A tryptophan, set on a helix among lysines, an arginine and a leucine, marks the binding site on the target, a Thoeris protein ThsB TIR-like domain-containing protein from Rhodobacterales.

Target sequence: MRRLFLSFQMEDKKQVDGVRLMKWNKNMDLEFYDESVRVAYKSTNADYIKRNIREKIRRCSATVCFLGGTTHQSEWVNWELQASREFGNDILLMGLANGPQRLKLPAAVADQTWWLWEPDRLAKFAE

The starting design is a three-helix minibinder of 67 residues: QMTPYEIHMKAYSVVEQANASKSVKEAYELYQKAYDIYDNSKDIPGKEEGLEIAQEYVDEYKEKLKQ

A model of the two together, with the target as the first chain:
């Protein structure tokens, strides 16, 4: 079992919170941060917050990006994926439950394959 | 009597329905149902987190209903 960093847009938080319920059945070790951290980032502490988030990503061996219709426009998600590649994390790109079946990828991972929502694939990736 | 696995899967299924609902009232009732699944369950691993997550959306959608 490996620690997964979760990268997603805050507007998709409710779907990602559903994954948090499922982690108890799939034996997943999930690392993420909440909206209060991103609110603080827009303050005068931006560099400190970015350093903190980079450290969270560095402590994970893998990253899961949950994709919604506008995730490819998120500078935050793209930055997290860039950091994930920099640290050599394995990356899984996965659509949200009830999300679009066609979507665009963030620039940092535009060359990679993505998967529709599939809980068993997520669980296998977390092994 | 439901196993811990069945409790989490049932609550997850209800949350997915709530997340997909286009009706604020329907979603509110579904998040309430997810809360009740945990609240009526035994003290299983993850019960407190399940209650906290469900409660957050119950509160959010309760506010939406006032509007």
């Amino acid at each position: 079992m490996r620690r997964l960093f979760l990268s997603f847009q805050m507007e998709d938080k409710k779907q990602v919170d559903g994954v948090r319920l499922m982690k108890w059945n799939k034996n997943m070790d999930l690392e993420f941060y909440d909206e209060s951290v991103r609110v603080a980032y827009k303050s005068t502490n931006a560099d400190y917050i970015k350093r903190n988030i980079r450290e969270k990503i560095r402590r994970c061996s893998a990253t899961v990006c949950f994709l919604g219709g506008t995730t490819h426009q998120s500078e935050w998600v793209n930055w997290e994926l860039q950091a994930s590649r920099e640290f050599g994390n394995d990356i899984l790109l996965m659509g949200l439950a009830n999300g679009p079946q066609r979507l665009k990828l963030p620039a940092a991972v535009a060359d990679q394959t993505w998967w529709l929502w599939e809980p068993d694939r997520l669980a296998k990736f977390a092994e | 009597q439901m196993t811990p696995y069945e409790i989490h899967m049932k609550a997850y299924s209800v949350v997915e329905q709530a997340n997909a609902s286009k009706s604020v009232k329907e979603a509110y009732e579904l998040y309430q149902k997810a809360y009740d699944i945990y609240d009526n369950s035994k003290d299983i691993p993850g019960k407190e987190e399940g209650l906290e997550i469900a409660q957050e959306y119950v509160d959010e959608y309760k506010e939406k209903l006032k509007q």

Every structure and every effect on binding described here is computed rather than measured. Each round makes a substitution in the template, the best design so far, and is judged against it.

Round 1. Binder Tyr5, in helix 1, rests against target Asn25 and hydrogen-bonds to it through the binder backbone. Is p.Tyr5Glu predicted to be affinity-enhancing, affinity-reducing or affinity-neutral?

Result: Affinity-neutral in the prediction, so the template stays. Glu5 only grazes Asn25, suggesting that the ring's contact is dispensable.

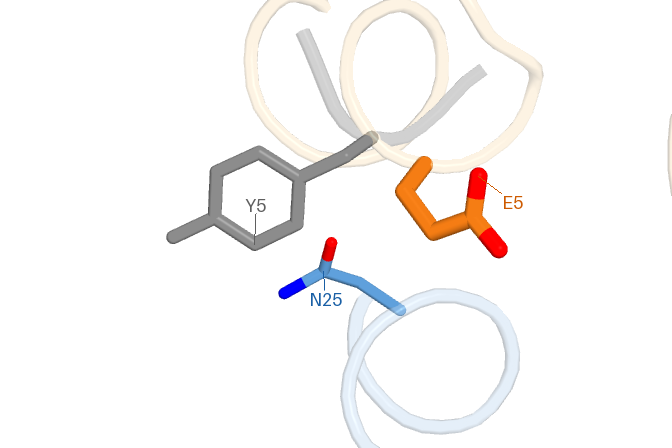
The p.Tyr5Glu site, with the old side chain gray, the new one orange and target Asn25 blue. These views use one predicted model apiece and draw its polar contacts as dashes; only those that persist from model to model count as bonds in the text.

Round 2. Binder Ala20, in helix 1, just reaches target Asn98. If built, would p.Ala20Leu bind better than the template?

Result: Probably not; it is predicted to fall far short. No reliable binding arrangement emerges, perhaps because leucine needs more room than this position offers.

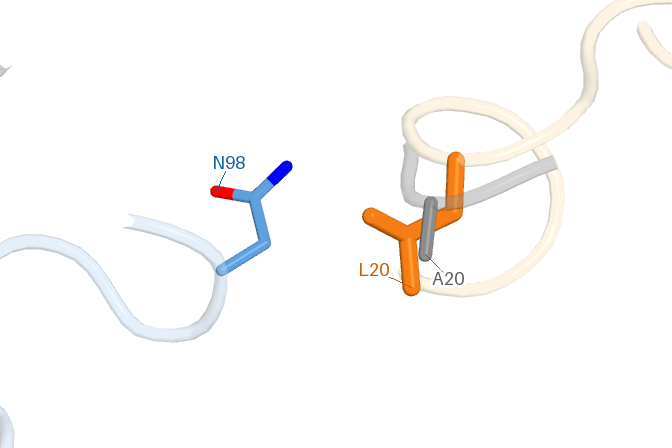
The p.Ala20Leu site beside target Asn98.

Round 3. Binder Tyr57, in helix 3, lies against target Lys14 and Asp17, hydrogen-bonding to the former's backbone and to the latter. True or false: p.Tyr57Leu strengthens predicted binding?

Result: False; predicted binding is much weaker, and the binder's placement is uncertain. Leucine cannot supply the hydroxyl's bonds, on which this template may depend.

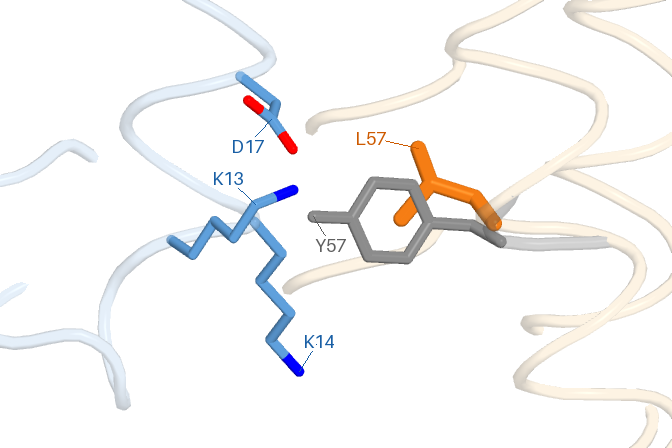
The p.Tyr57Leu variant overlaid on the earlier pose, with target Lys13, Lys14 and Asp17.

Round 4. Binder Glu49, in helix 3, forms salt bridges with target Arg20 and Lys23 and a hydrogen bond with Trp24. How would you categorise the predicted effect of p.Glu49Gln?

Result: Affinity-reducing, as modelled, with no dependable pose to inspect. Glutamine keeps the length but lacks the charge, so the salt bridges probably matter.

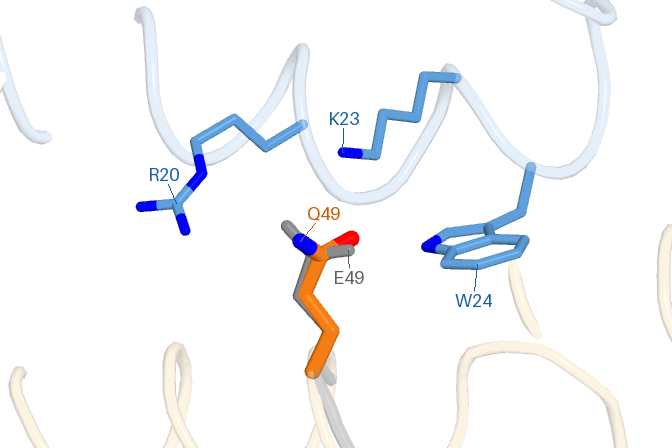
The p.Glu49Gln variant overlaid on the earlier pose, with target Arg20, Lys23 and Trp24.

Round 5. Binder Tyr31, in helix 2, brushes target Lys14. Would a p.Tyr31Arg variant outdo the template?

Result: Probably not; expected binding is far weaker, and the docking is unresolved. Arginine might repel Lys14 or disturb the binder's own helical packing.

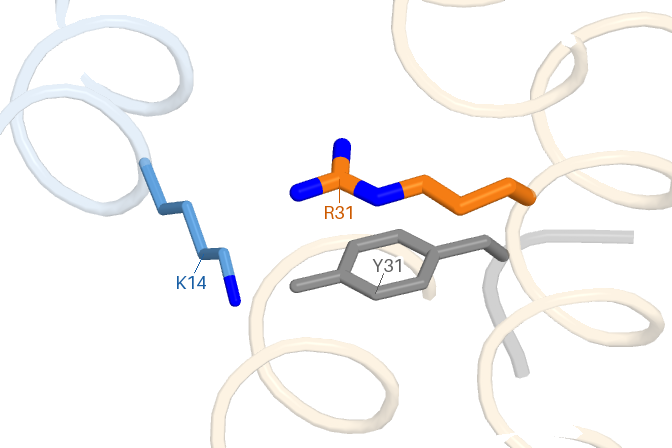
The p.Tyr31Arg site beside target Lys14.

Round 6. Binder Glu16, in helix 1, lightly contacts target Ala97 and Asn98. True or false: p.Glu16Leu improves modelled binding?

Result: False; modelled binding drops sharply, leaving no trustworthy pose. Such faint original contacts do not explain so large a loss.

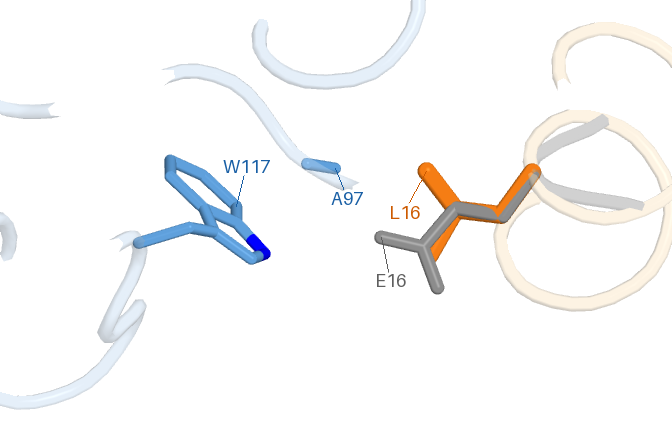
The p.Glu16Leu variant overlaid on the earlier pose, with target Ala97 and Trp117.

Round 7. Binder Pro4, early in helix 1, skims target Asn25. Does p.Pro4Asp enhance, reduce or preserve predicted affinity?

Result: It greatly reduces predicted affinity, and the binder cannot be placed reliably. The contacts offer no clear reason, though proline may help shape the start of the helix.

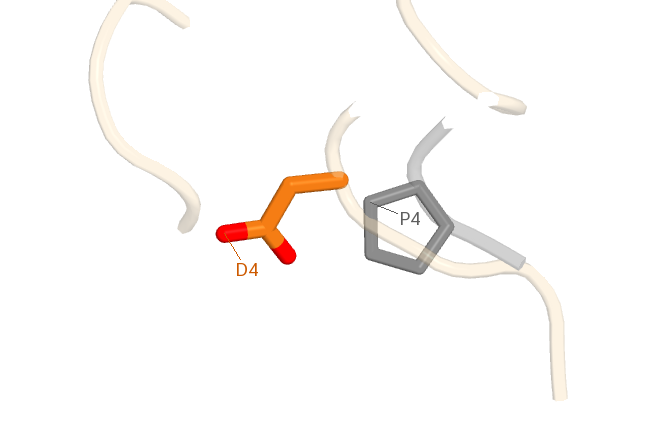
The p.Pro4Asp site, with no target residue near enough to draw.

Round 8. Binder Tyr12, in helix 1, covers target Gly18 and Met22 and hydrogen-bonds to Trp117. If made, would p.Tyr12Val beat the template?

Result: Probably not; computed binding falls far behind, with no convincing complex. Glycine leaves space on the target helix that a ring can fill, and valine is probably too short to do so.

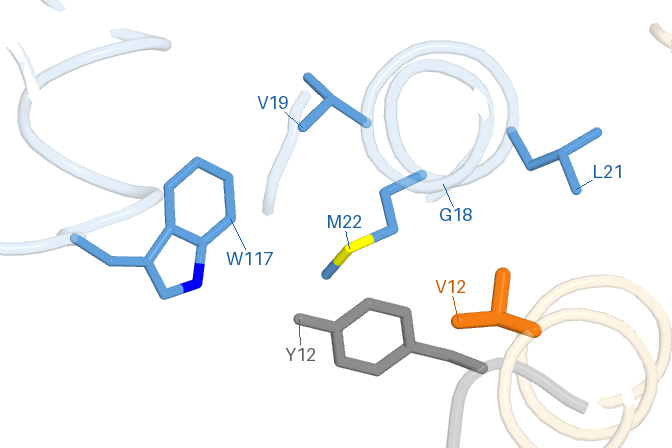
The p.Tyr12Val site with target Gly18, Val19, Leu21, Met22 and Trp117.

Round 9. Binder Tyr57 both touches and hydrogen-bonds to target Lys14 and Asp17. True or false: p.Tyr57Lys tightens predicted binding?

Result: False; predicted binding weakens greatly, and the pose is uncertain. Lysine could in principle pair with Asp17, but it gives up the ring and hydroxyl and may be repelled by target Lys13 and Lys14.

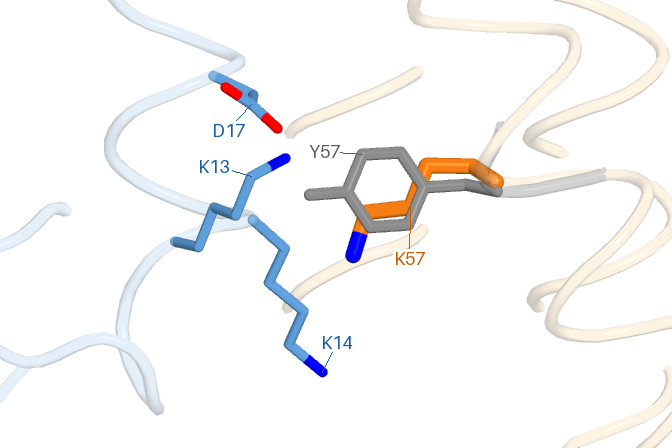
The p.Tyr57Lys variant overlaid on the earlier pose, with target Lys13, Lys14 and Asp17.

Round 10. Binder Met9, in helix 1, leans on target Asn25. Is p.Met9Gln expected to be affinity-enhancing, affinity-reducing or affinity-neutral?

Result: Affinity-enhancing in the prediction, and Gln9 enters the template. It scarcely meets Asn25, but binder Ile53 now contacts target Asp17 and binder Tyr61 settles against target Lys14, while binder Asn19 loses its hydrogen bond to the Lys14 backbone. An amide may suit this polar edge better than methionine, letting the binder seat differently.

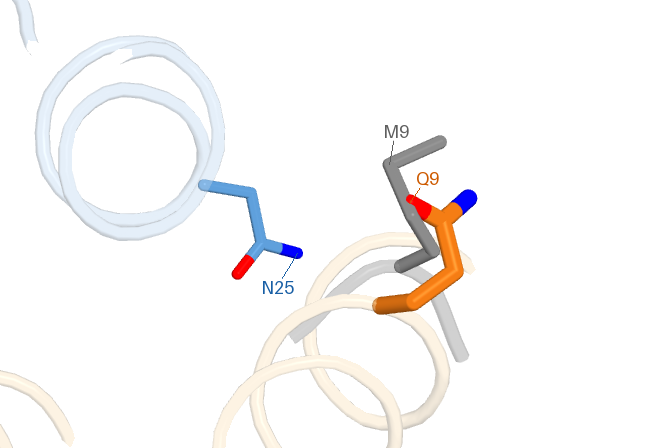
The p.Met9Gln site beside target Asn25.

Round 11. In the new template, binder Tyr5 retains its packing and backbone hydrogen bond with target Asn25. Would p.Tyr5Glu bind better in this setting?

Result: Probably not; they are predicted to be about even, and Tyr5 stays. Glu5 keeps both interactions, which evidently need no aromatic ring.

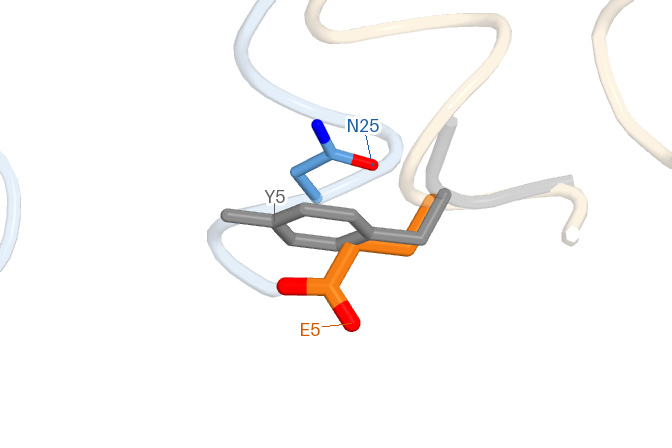
The p.Tyr5Glu site with target Asn25.

Round 12. Binder Tyr5 starts from those same contacts with target Asn25. True or false: p.Tyr5Asn strengthens computed binding?

Result: False; computed binding gets weaker. Asn5 touches Asn25 without the backbone bond, and at target Lys14, binder Asn19 regains its bond while binder Tyr61 loses its packing. Round 1 loses the Asn25 bond at no evident cost, so the wider shift may be the cause.

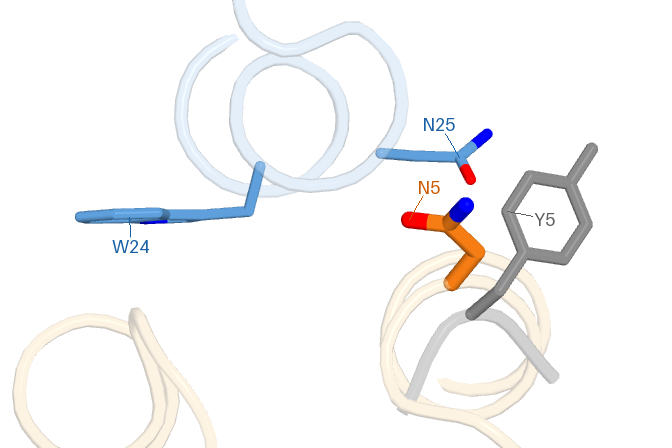
The p.Tyr5Asn site with target Trp24 and Asn25.

Round 13. Binder Tyr61, in helix 3, lies along target Lys14 and hydrogen-bonds to it. Which category fits p.Tyr61Trp: enhancing, reducing or neutral for predicted affinity?

Result: Strongly affinity-reducing, as computed, with no credible pose. The larger indole lacks tyrosine's hydroxyl and may not fit beside Lys14.

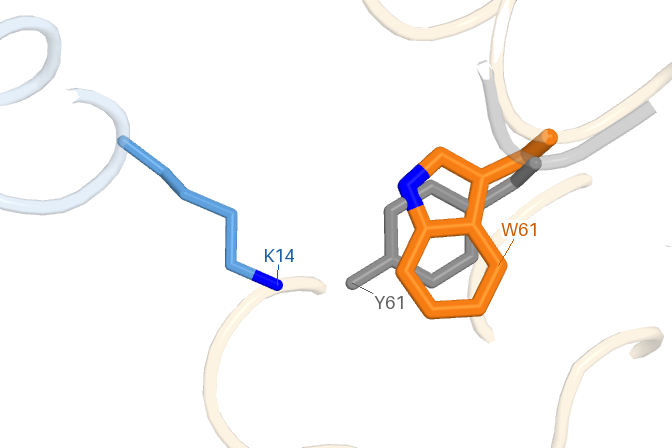
The p.Tyr61Trp site beside target Lys14.

Round 14. Binder Val15, in helix 1, sits against target Leu21. If built, would p.Val15His beat the template?

Result: Most likely, yes; predicted binding improves, and His15 joins Gln9 in the template. It keeps the Leu21 contact and adds a hydrogen bond to the target's Lys14 backbone. Binder Asn19 and Tyr57 also gain bonds to that backbone, while binder Tyr61 lets go of Lys14. Histidine probably helps by combining a packing surface with a polar group that valine lacks.

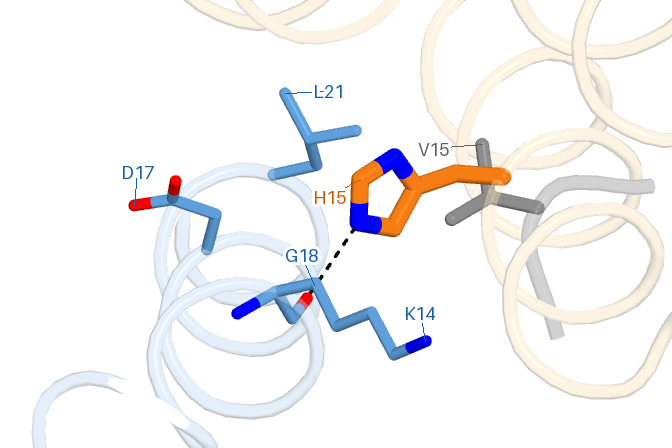
The p.Val15His site with target Lys14, Asp17, Gly18 and Leu21.

Round 15. Binder Glu49 pairs with target Arg20 and Lys23 and hydrogen-bonds to Trp24. True or false: p.Glu49Asp improves expected binding?

Result: False; expected binding declines. Asp49 rests on Trp24 but makes neither the salt bridges nor the hydrogen bond. Together with round 4, this suggests that the position needs both charge and reach.

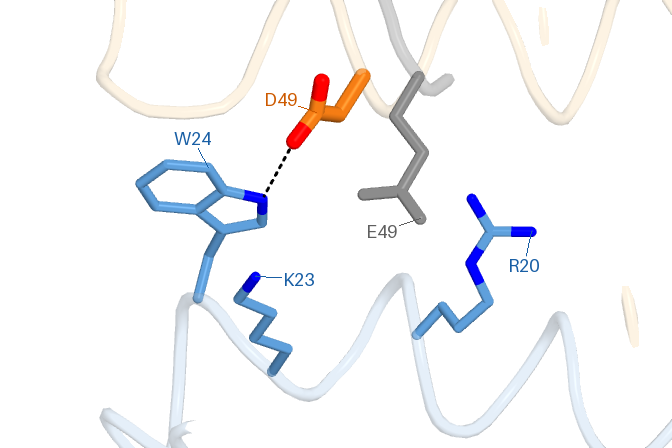
The p.Glu49Asp site with target Arg20, Lys23 and Trp24.

Round 16. Binder Ile53, in helix 3, nestles among target Asp17, Arg20 and Leu21. How would you classify the predicted effect of p.Ile53Arg?

Result: Severely affinity-reducing in the prediction, with no settled placement. Arginine probably spoils the nonpolar contact with Leu21 and brings like charge close to Arg20.

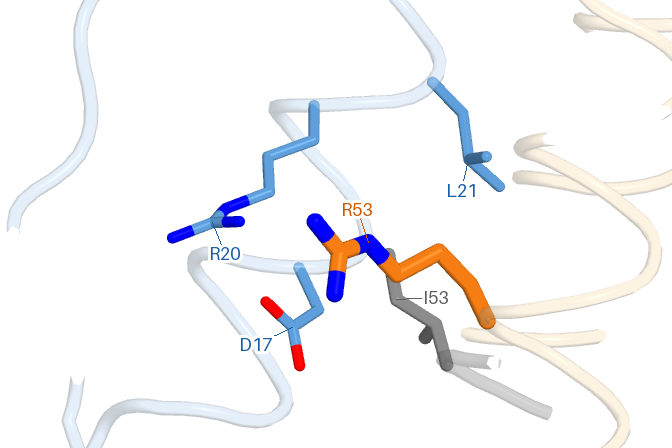
The p.Ile53Arg site with target Asp17, Arg20 and Leu21.

Round 17. Binder Tyr57 lies on target Lys14 and Asp17, bonding to the Lys14 backbone and to Asp17. Would a p.Tyr57Thr variant outperform the template?

Result: Probably not; modelled binding is about level, and Tyr57 stays. Thr57 keeps only the packing against Lys14, but binder Glu60 gains a salt bridge to that lysine, binder Tyr61 touches it again, and binder His15 meets Asp17. These gains may offset the lost bonds. Leucine and lysine are tested on an earlier template, so the contrast could reflect either threonine itself or the presence of Gln9 and His15.

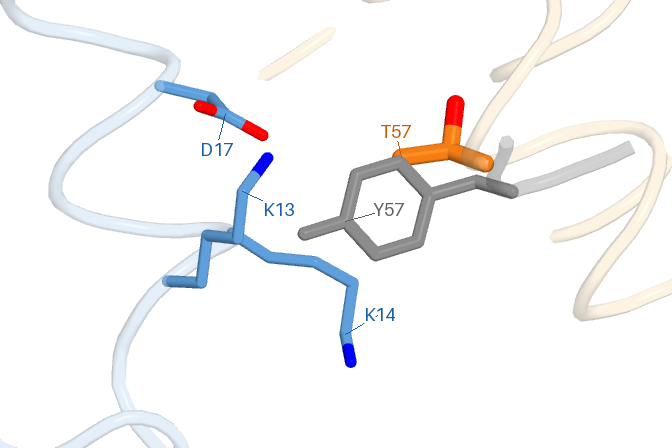
The p.Tyr57Thr site with target Lys13, Lys14 and Asp17.

Round 18. Binder Ile53 fits against target Asp17, Arg20 and Leu21. True or false: p.Ile53Tyr strengthens predicted binding?

Result: False; predicted binding is far weaker, and no reliable complex emerges. Tyrosine and arginine are both larger than isoleucine, so limited space is a plausible shared cause.

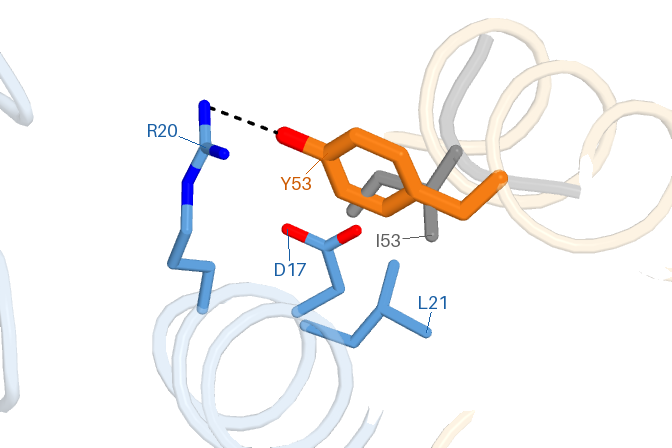
The p.Ile53Tyr site with target Asp17, Arg20 and Leu21.

Round 19. Binder Gln9 makes only glancing contact with target Asn25. Is the reversion p.Gln9Met predicted to enhance, reduce or preserve affinity?

Result: It greatly reduces predicted affinity, although Met9 presses against Asn25 again. That contact does not explain the loss, but the outcome agrees with round 10: glutamine is favored here, with or without His15.

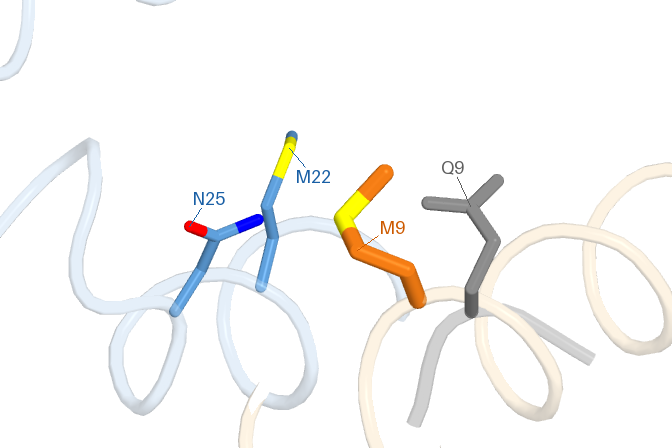
The p.Gln9Met site with target Met22 and Asn25.

The best design is p.Met9Gln/p.Val15His, which has a confidently modelled interface and is predicted to bind far better than the start: QMTPYEIHQKAYSVHEQANASKSVKEAYELYQKAYDIYDNSKDIPGKEEGLEIAQEYVDEYKEKLKQ

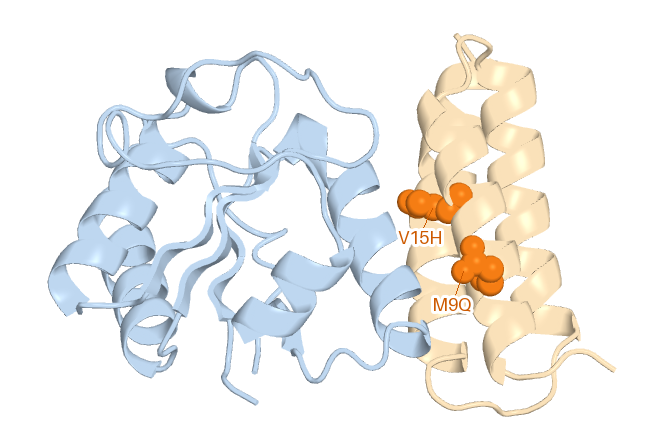
The final complex, with the target pale blue, the binder pale orange and the substituted side chains Gln9 and His15 as orange spheres.

The predictions favor a binder that covers the nonpolar middle of the target helix and makes polar contacts on either side. In the middle, binder Tyr12 lays a ring over target Gly18 and Met22, while binder His15, Tyr38 and a compact, hydrophobic Ile53 surround target Leu21. On one side, binder Glu49 offers the charge and length to reach target Arg20 and Lys23, with binder His8 and Pro45 against target Trp24. On the other, binder His15, Asn19 and Tyr57 hydrogen-bond to the target's Lys14 backbone.

Within the binder, the predictions prefer glutamine to methionine at position 9, and tolerate glutamate at 5 and, in the final template, threonine at 57. They disfavor extra bulk at 20, 53 and 61, valine at 12, a shorter or neutral residue at 49, asparagine at 5 and, in the starting design, leucine or lysine at 57. They also favor keeping Pro4, Glu16 and Tyr31, whose slight contact with the target does not make them safe to replace.